# Editing an antibody against a Halomonas antitoxin

A tryptophan sits at the end of a helix in this target, with acidic side chains nearby and a short glycine-rich tail beyond. The protein is a putative toxin-antitoxin system antitoxin component from Halomonas, of the TIGR02293 family, and the binder is an antibody Fv. All structures and binding outcomes here are computed from models, not measured.

Target sequence: MSHNTHDRILAVVNLAADVFEDREVAISWMNRPNAALEGHTPSALCDTELGERQVRQVLHALEWGGVV

Starting antibody: VH: QVQLVESGGVVVQPGGSLRLSCAASGFTFSSYPMHWVRQAPGKGLEWVSLINGSSSEIHYSDSVKGRFTISRDNSKNSLYLQMNSLRTEDTALYYCAKFPRVLREERPEDAWGQGTLVTVSS VL: QSVLTQPPSASGTPGQRVTISCSGSSANIGSNGVNWYQHLPGTAPKLLIYSNNKRPSGVPDRFSGSKSGTSASLAISGLQSEDEADYYCAAWDGGPIMVFGGGTKLTVL

Modelled complex:
């Protein structure tokens, strides 16, 4: 795992923890296949800036009522 | 009952600085993203800034980037907006707001304060 | 200049149904939830609709919202004189940023 991927995962876990108000739920969510992400896990998508952006968009949609 | 009360709006000269405050009650402030929204005289609502519960997500409109700083003190249930290098176009009624969050909330609600008026004038 | 486009005005007579449109992009309305606010000058904005079509407690069902593609609509049936106000659409835009429409002044004739 590259340093950039590690940093992106940590940042997204922190966002997910804020969204779910539970860090263990956030970590679990990051490591589950997700249909809104074409079956990828959120952590796997954090390999790229584009993948991270997609994961962040799903988290915001969950919180505020967007399309996932 | 959710309440948001803004304060600190005054008349200030261009180039000046001002700090707005917003006191929150009736909800779990520390976990809730908070916003500033303003309305200039005769104009519509303009989103200004956002800070999430942990302060790990902070965003500004292009019109205020580099001049305004949003912050919060969760121990005091307070939201702040530090406004520097004020311009006449920053004249507006400033609201603090929470927007309706749907995740894990049975009855999402918004809340807005009454607003605090900032006038930037020579 | 607002990110979301609304007609600057609308009008109707009591008892009629009026609609207010809101046009955006795939990055905001197309992908994210839409809220509608009623705003009477001198008061705080009031939420009428969240998540495209849901009403918070206390908002009568004569207010309804819908979304199609990159456009949203607020409908007010059984128009009443107290509905005379400014109406704003709002949406998330590409992430955590909220964007507003320019507002529509509704006149009840």
């Amino acid at each position: 795992m590259s340093h950039n991927t590690h940093d992106r995962i940590l940042a997204v876990v922190n966002l997910a923890a804020d969204v779910f108000e539970d860090r263990e739920v956030a970590i679990s969510w990051m490591n589950r296949p997700n249909a809104a992400l074409e079956g990828h896990t959120p952590s796997a998508l954090c390999d790229t800036e584009l993948g991270e952006r997609q994961v962040r968009q799903v988290l915001h949609a969950l919180e505020w009522g967007g399309v996932v | 009952q959710v309440q948001l009360v803004e304060s600190g709006g005054v008349v200030v000269q261009p180039g000046g600085s001002l700090r707005l405050s917003c006191a929150a009650s009736g909800f779990t402030f520390s976990s809730y993203p908070m916003h500033w929204v303003r309305q200039a005289p005769g104009k519509g609502l303009e989103w200004v800034s956002l800070i999430n519960g942990s302060s790990s997500e902070i965003h500004y409109s292009d019109s205020v980037k580099g001049r305004f700083t949003i912050s919060r003190d969760n121990s005091k249930n307070s939201l702040y907006l530090q406004m520097n290098s004020l311009r006449t176009e920053d004249t507006a009624l400033y609201y603090c707001a929470k927007f309706p969050r749907v995740l894990r909330e049975e009855r999402p609600e918004d809340a807005w304060g009454q607003g605090t008026l900032v006038t930037v004038s020579s | 200049q607002s990110v979301l486009t609304q007609p600057p005005s609308a009008s109707g007579t009591p008892g009629q149904r009026v609609t207010i449109s809101c046009s955006g992009s795939s990055a905001n309305i197309g992908s994210n939830g839409v809220n509608w606010y009623q705003h009477l000058p001198g008061t705080a904005p009031k939420l009428l609709i969240y998540s495209n079509n849901k009403r918070p407690s206390g908002v009568p069902d004569r207010f309804s919202g819908s979304k199609s593609g990159t456009s949203a609509s607020l409908a007010i049936s059984g128009l009443q004189s107290e509905d005379e106000a400014d109406y704003y659409c709002a949406a998330w835009d590409g992430g955590p940023i909220m964007v507003f429409g320019g507002g529509t002044k509704l006149t009840v004739l």

Numbering runs sequentially along each chain. Antibody residues are marked heavy-chain or light-chain; unmarked ones, such as the tryptophan W64, belong to the target. Each variant is built from and compared with the incumbent, the best design so far.

## 1. Light-chain 51 and 52

The light-chain edits in CDR-L2 are S to V at position 51, which grazes W64 and G65, and N to T at 52, which has no steady contact. Can they be regarded as beneficial for engaging the target?

Yes, they are predicted to help, and this variant becomes the incumbent. The valine packs against G65, while the threonine makes no lasting contact. A small hydrophobic group may suit the exposed backbone of glycine.

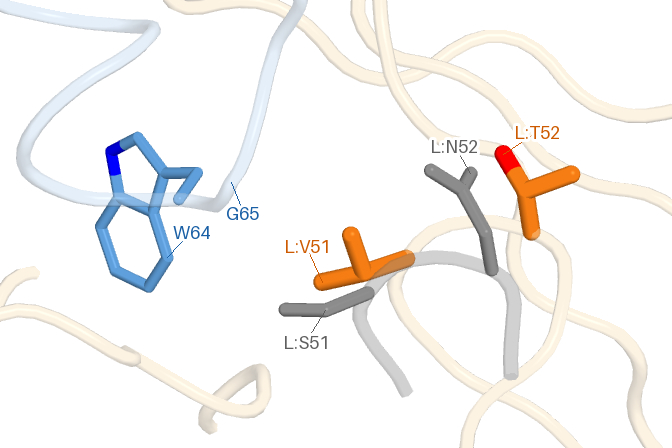
Light-chain S to V at 51 and N to T at 52 beside W64 and G65, with old side chains gray, new ones orange and target residues blue. Dashes in these pictures mark polar contacts in a single prediction; some don't hold up in repeat predictions, and the text doesn't count them.

## 2. Heavy-chain 52, 101 and 103, light-chain 51

The heavy-chain edits are N to R at position 52, a hydrogen-bond partner of D18; R to N at 101, salt-bridged to E21 and E63; and L to T at 103, packed against V19, F20 and E63. Light-chain 51, against G65, goes from V to Y. How is the favourability of binding affected?

It drops sharply in the prediction, and no reliable pose emerges. Giving up both a charge pairing and hydrophobic packing is a plausible cause.

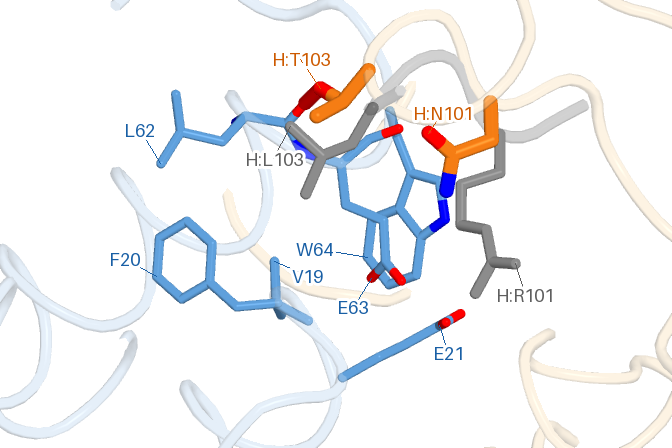
Heavy-chain L to T at 103 and R to N at 101, with V19, F20, E21 and E63.

## 3. Heavy-chain 31, light-chain 51

Heavy-chain position 31, hydrogen-bonded to E21, goes from S to D. Light-chain 51, resting on G65, goes from V to L. Quick sanity check: gain, loss, or wash?

A large predicted loss, with the placement uncertain. Aspartate may repel E21, or leucine may crowd the tail.

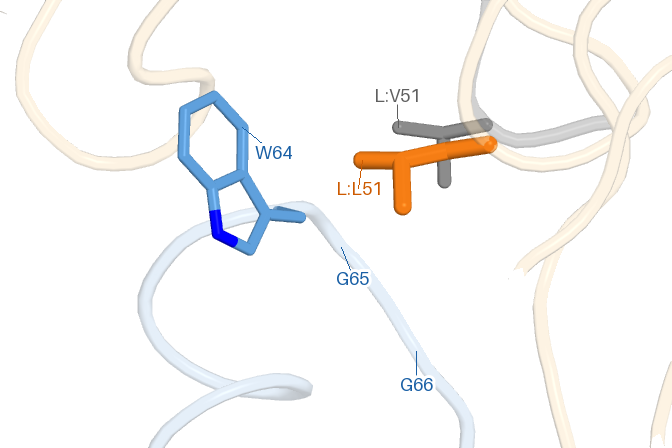
Light-chain V to L at 51, overlaid on the earlier pose near W64, G65 and G66.

## 4. Heavy-chain 56, 102 and 103, light-chain 31

The heavy-chain edits are S to H at position 56, hydrogen-bonded to D18; V to I at 102, against W64; and L to Y at 103, against V19 and F20. The latter two also bond backbone-to-backbone with E63. Light-chain 31, similarly bonded to V67, goes from S to V. Is this beneficial?

No, it is predicted to be strongly detrimental, and the model finds no convincing arrangement. Every replacement is larger, so crowding may disturb those bonds.

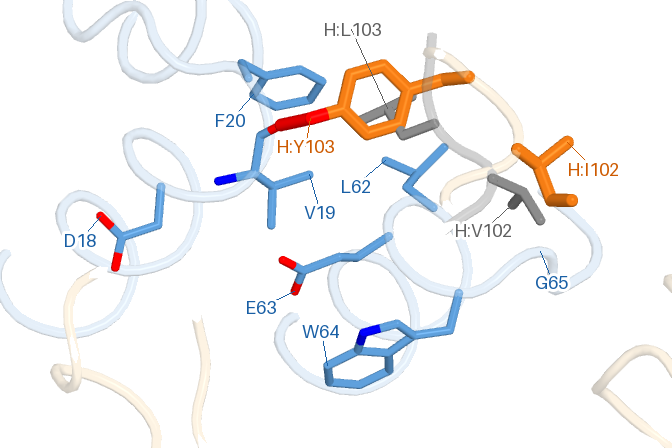
Heavy-chain L to Y at 103 and V to I at 102, with V19, F20, E63 and W64.

## 5. Heavy-chain 32, 56, 101 and 102

The heavy-chain edits are Y to L at position 32, V to T at 102, S to N at 56 and R to Y at 101. The first two pack against W64, the serine bonds to D18, and the arginine pairs with E21 and E63. What happens to binding?

Its computed favourability falls steeply, leaving no trustworthy pose. Tyrosine cannot replace the positive charge, and threonine brings polarity to the tryptophan's surroundings; either could contribute.

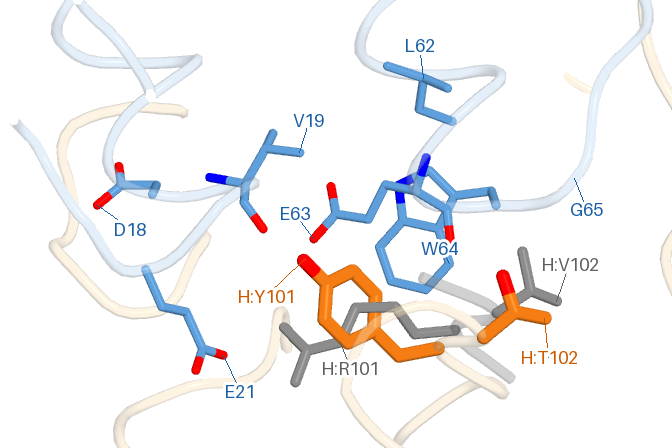
Heavy-chain R to Y at 101 and V to T at 102, overlaid on the earlier pose near E21, E63 and W64.

## 6. Heavy-chain 31 and 52

The heavy-chain edits are S to G at position 31, which hydrogen-bonds to E21, and N to H at 52, which hydrogen-bonds to D18. Gain, loss, or wash?

A predicted gain, giving a new incumbent. The glycine only brushes D18 and E21, but the histidine packs against L15 and D18 and hydrogen-bonds to E63. Nearby, heavy-chain S54 adds a backbone bond to D18, heavy-chain S56 meets N14, and heavy-chain E57 bonds to H60. A ring that both packs and bonds may help seat CDR-H2, though neither edit is tested alone.

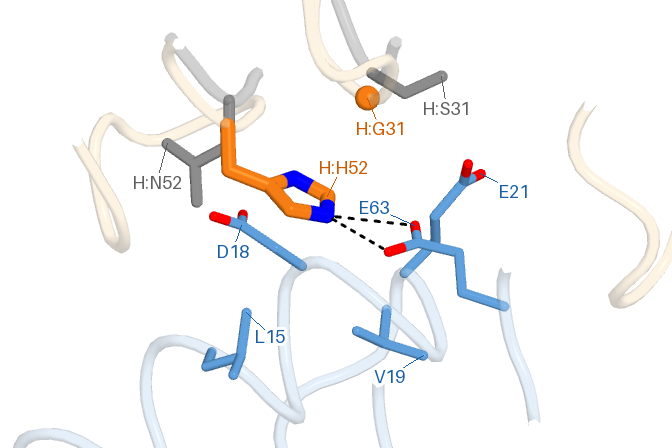
Heavy-chain N to H at 52 and S to G at 31, with L15, D18, E21 and E63.

## 7. Heavy-chain 102, light-chain 96

Heavy-chain position 102, on W64 and the E63 backbone, goes from V to I. Light-chain 96, against H60, goes from P to S. Do these edits benefit engagement?

No, the prediction is far worse and the pose unresolved. Isoleucine's extra carbon may fit poorly, although the serine could also matter.

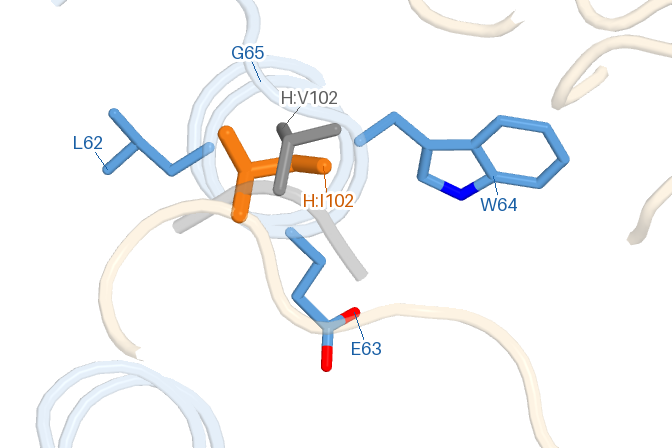
Heavy-chain V to I at 102, with L62, E63, W64 and G65.

## 8. Heavy-chain 103, light-chain 92

Heavy-chain position 103, against V19, F20 and E63, goes from L to I. Light-chain 92, against W64, goes from W to R. How does the favourability of binding respond?

It goes down in the model. Isoleucine keeps the packing and reaches L62, but loses the backbone bond to E63. Arginine lies against H60 and W64. The missing bond or the missing aromatic ring could explain the decline.

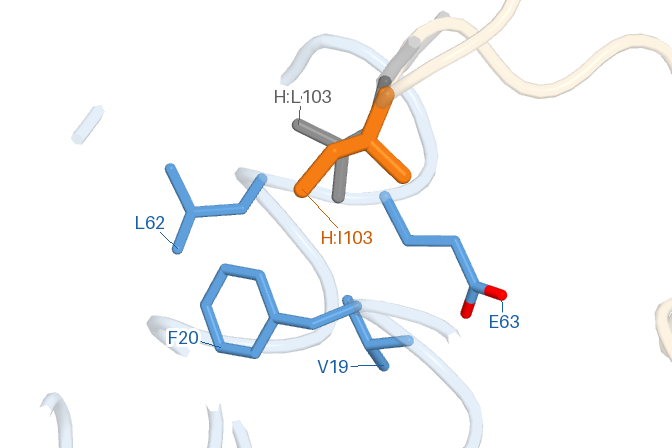
Heavy-chain L to I at 103, with V19, F20, L62 and E63.

## 9. Heavy-chain 56, light-chain 95

Heavy-chain position 56, which touches N14 and L15 and bonds to D18, goes from S to N. Light-chain 95, skimming H60, goes from G to D. Is that a gain, a loss, or a wash?

A heavy predicted loss, without a dependable pose. Serine may fit against the helix where an amide cannot, and replacing glycine may strain CDR-L3.

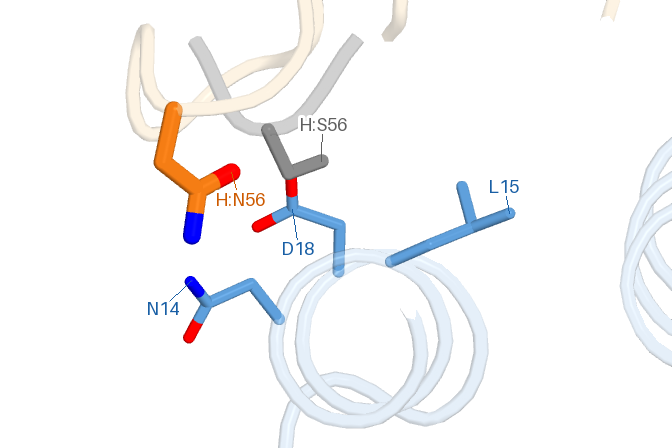
Heavy-chain S to N at 56, with N14, L15 and D18.

## 10. Heavy-chain 52 and 103

The heavy-chain edits are H to D at position 52, which contacts L15, D18 and E63, and L to R at 103, which covers V19 and F20. Can this pair be regarded as beneficial?

No, it is expected to be highly detrimental, and the complex cannot be placed with confidence. Both charges look mismatched: an acid between two acids, and arginine on a hydrophobic patch.

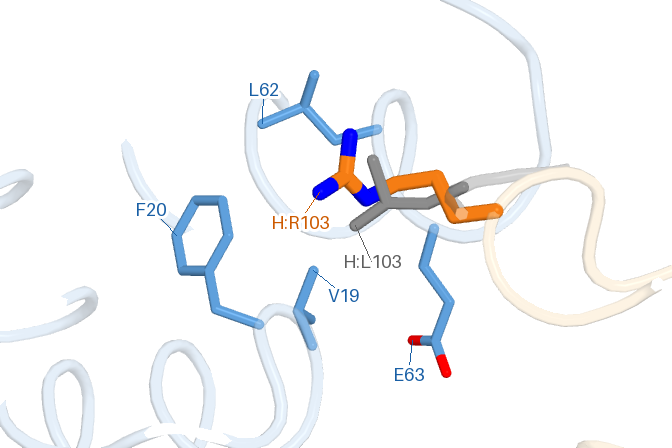
Heavy-chain L to R at 103, with V19, F20, L62 and E63.

## 11. Heavy-chain 33, light-chain 92

Heavy-chain position 33 goes from P to Y, and light-chain 92 from W to A. Both old residues pack against W64. How is binding affected?

Its predicted favourability plunges, and no clear pose remains. Adding bulk at one spot and removing it at another probably spoils the fit around W64.

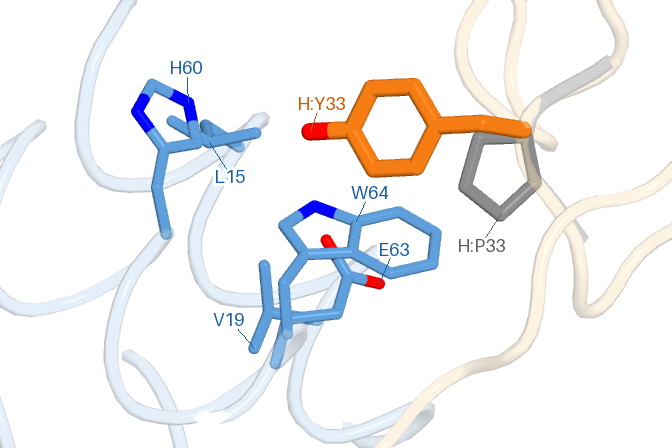
Heavy-chain P to Y at 33, overlaid on the earlier pose near H60, E63 and W64.

## 12. Heavy-chain 54, 99 and 102, light-chain 95

The heavy-chain edits are S to R at position 54, bonded to D18; F to V at 99, grazing W64; and V to I at 102, on W64 and the E63 backbone. Light-chain 95, grazing H60, goes from G to R. Quick check: gain, loss, or wash?

A predicted loss. Heavy-chain R54 forms a salt bridge with D18, but heavy-chain I102 lacks the backbone bond and light-chain R95 finds no steady partner. Heavy-chain P33 and R101 lose their packing on W64 as heavy-chain L50 gains some. That rearrangement may outweigh the new bridge.

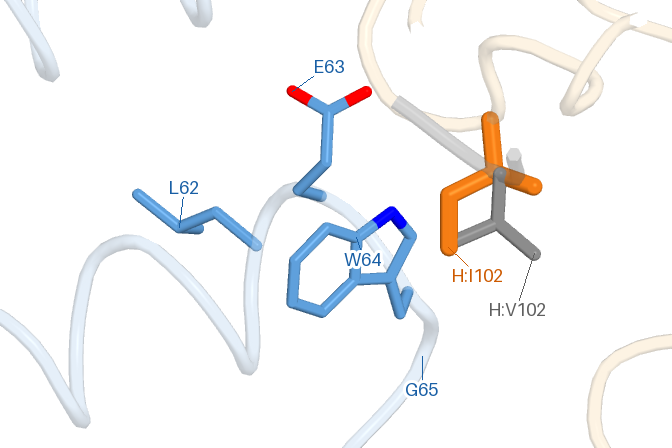
Heavy-chain V to I at 102, with L62, E63, W64 and G65.

## 13. Heavy-chain 56, 57, 100 and 101

The heavy-chain edits are S to D at position 56, bonded to D18; E to Q at 57, salt-bridged to R56; P to Y at 100, brushing W64; and R to M at 101, paired with E21 and E63. Does engagement benefit?

No, the model predicts severe harm and settles on no pose. The edits neutralise salt-bridge partners and put an acid beside D18, so poorer charge matching is likely.

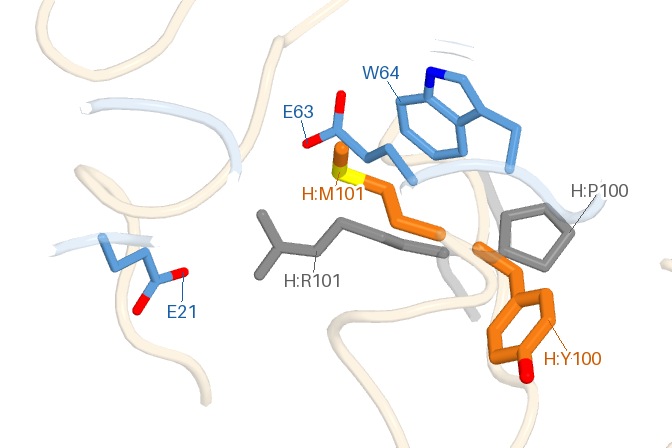
Heavy-chain R to M at 101 and P to Y at 100, overlaid on the earlier pose near E21, E63 and W64.

## 14. Heavy-chain 57 and 104

The heavy-chain edits are E to V at position 57, which engages L15, R56 and H60, and R to F at 104, lightly touching V19, F20 and E21. Which way does the favourability of binding move?

Far down, by prediction, with the orientation in doubt. Valine can neither pair with R56 nor bond to H60, and phenylalanine removes a positive charge near E21; both may be costly.

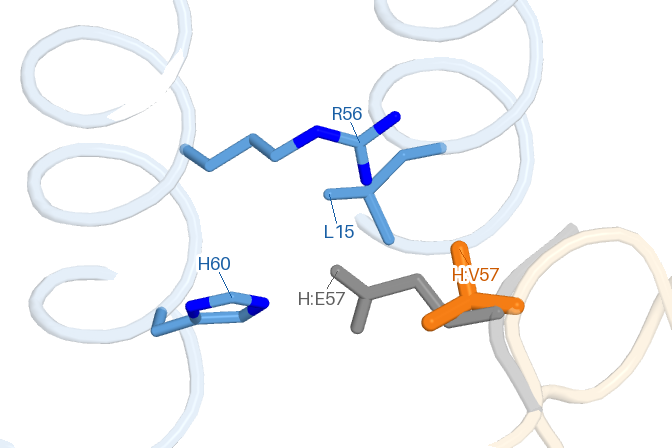
Heavy-chain E to V at 57, overlaid on the earlier pose near L15, R56 and H60.

## 15. Heavy-chain 31, 53 and 99, light-chain 96

The heavy-chain edits are G to H at position 31, G to P at 53, and F to M at 99; the old residues skim D18 and E21, D18, and W64, respectively. Light-chain 96, against H60, goes from P to G. Gain, loss, or wash?

A predicted gain, and this variant is now the incumbent. Heavy-chain H31 packs against E21 and heavy-chain P53 against D18, while the methionine and the new glycine make only glancing contact. Packing also extends to H60, L62 and E63, though heavy-chain R101 loses its bridge to E63. Filling the space beside former glycines may be what helps.

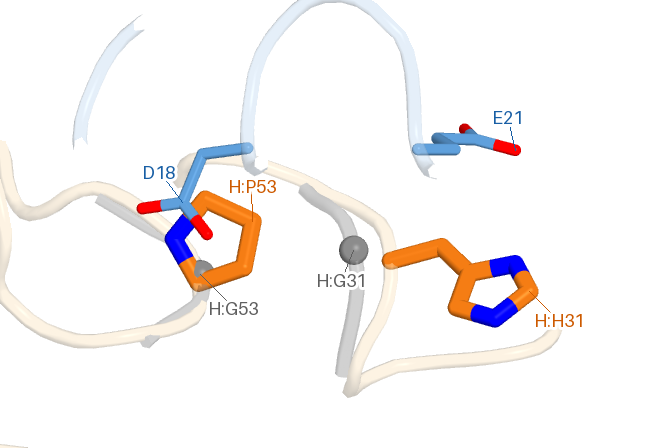
Heavy-chain G to H at 31 and G to P at 53, with D18 and E21.

## 16. Heavy-chain 54, 100 and 101, light-chain 33

The heavy-chain edits are S to K at position 54, bonded to D18; P to I at 100, grazing W64; and R to Y at 101, bridged to E21. Light-chain 33, backbone-bonded to G65, goes from G to S. Is the combination beneficial?

No, it is predicted to be very damaging and yields no credible pose. Removing the arginine is again a suspect, though never an isolated one.

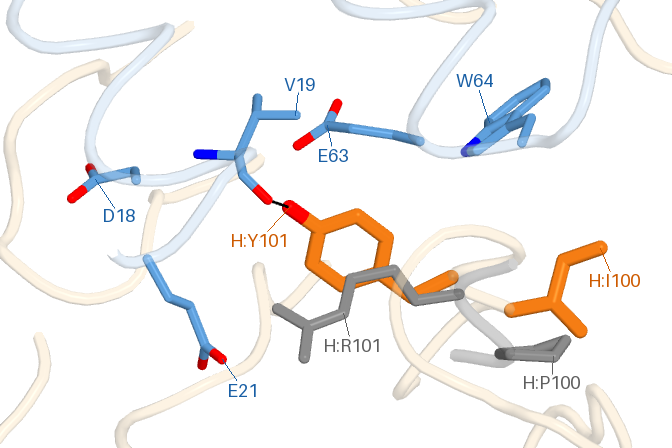
Heavy-chain R to Y at 101 and P to I at 100, with E21, E63 and W64.

## 17. Heavy-chain 50 and 103

The heavy-chain edits are L to N at position 50, which has no steady contact, and L to G at 103, packed against V19, F20 and L62. What becomes of binding?

Its modelled favourability falls a long way. The asparagine merely brushes W64, and the glycine L62. Heavy-chain H52 stops packing on E63, and heavy-chain R101 on W64. Uncovering the hydrophobic patch probably loosens its surroundings.

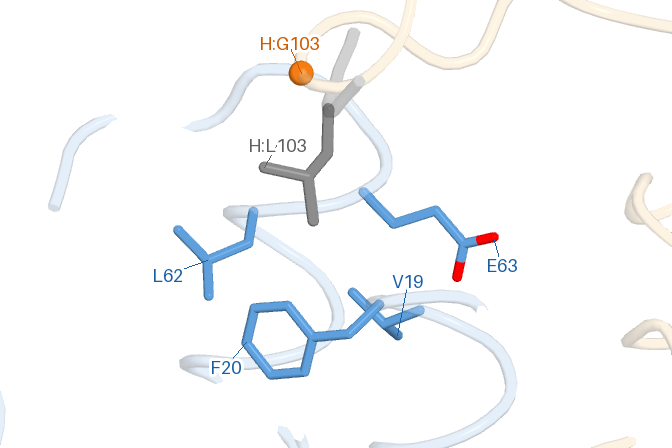
Heavy-chain L to G at 103, with V19, F20, L62 and E63.

## 18. Heavy-chain 33 and 55

The heavy-chain edits are P to Q at position 33, packed against W64, and S to R at 55, skimming D18. Quick sanity check: gain, loss, or wash?

A large predicted loss. Glutamine hydrogen-bonds to E63, while arginine still only skims D18. Heavy-chain R101 shifts its packing from E63 and W64 to E21, and heavy-chain V102 loses its backbone bond. The new polar contact seems a poor trade for the fit around W64.

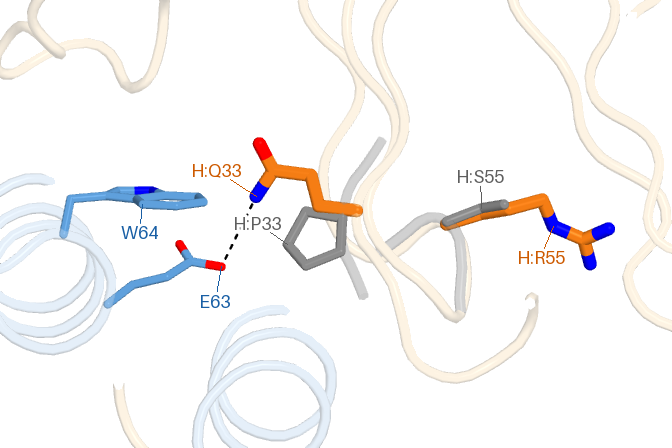
Heavy-chain P to Q at 33 and S to R at 55, with E63 and W64.

## What this target wants

The best design is variant 15, which also carries the edits of variants 1 and 6. It is predicted to bind far better than the start, with a confidently modelled interface.

Final antibody: VH: QVQLVESGGVVVQPGGSLRLSCAASGFTFSHYPMHWVRQAPGKGLEWVSLIHPSSSEIHYSDSVKGRFTISRDNSKNSLYLQMNSLRTEDTALYYCAKMPRVLREERPEDAWGQGTLVTVSS VL: QSVLTQPPSASGTPGQRVTISCSGSSANIGSNGVNWYQHLPGTAPKLLIYVTNKRPSGVPDRFSGSKSGTSASLAISGLQSEDEADYYCAAWDGGGIMVFGGGTKLTVL

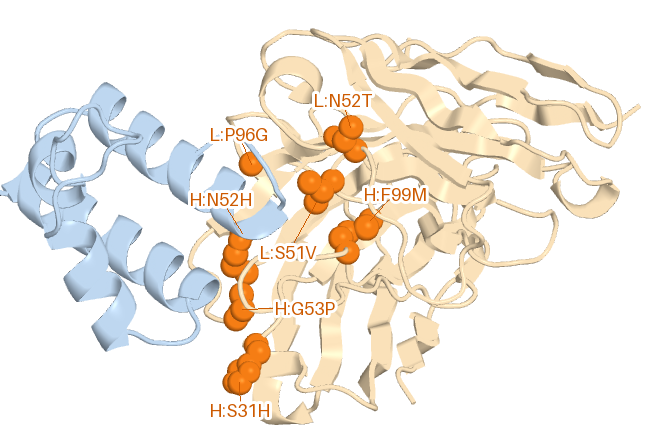
The whole final complex, with the target pale blue, the antibody pale orange and side chains that differ from the start as orange spheres.

Because edits always came in groups, preferences at single positions are inferences. The predictions favour a close nonpolar fit around W64 from heavy-chain P33 and V102 and light-chain W92, with heavy-chain L103 covering V19, F20 and L62. Backbone bonds tie heavy-chain V102 to E63, and light-chain S31 and G33 to the tail, where a compact valine suits light-chain 51.

Around the acids, they favour heavy-chain R101 and R104 facing E21, small hydroxyls at heavy-chain 54 and 56 for D18, and heavy-chain H52 reaching E63. Heavy-chain H31 and P53 add packing at the edge, and heavy-chain E57 complements R56 and H60.

They disfavour acids beside D18 or E21, removal of the salt-bridging side chains, and reshaping of the hydrophobic contacts, where even variants with isoleucine at heavy-chain 102 or 103 are predicted to bind less well.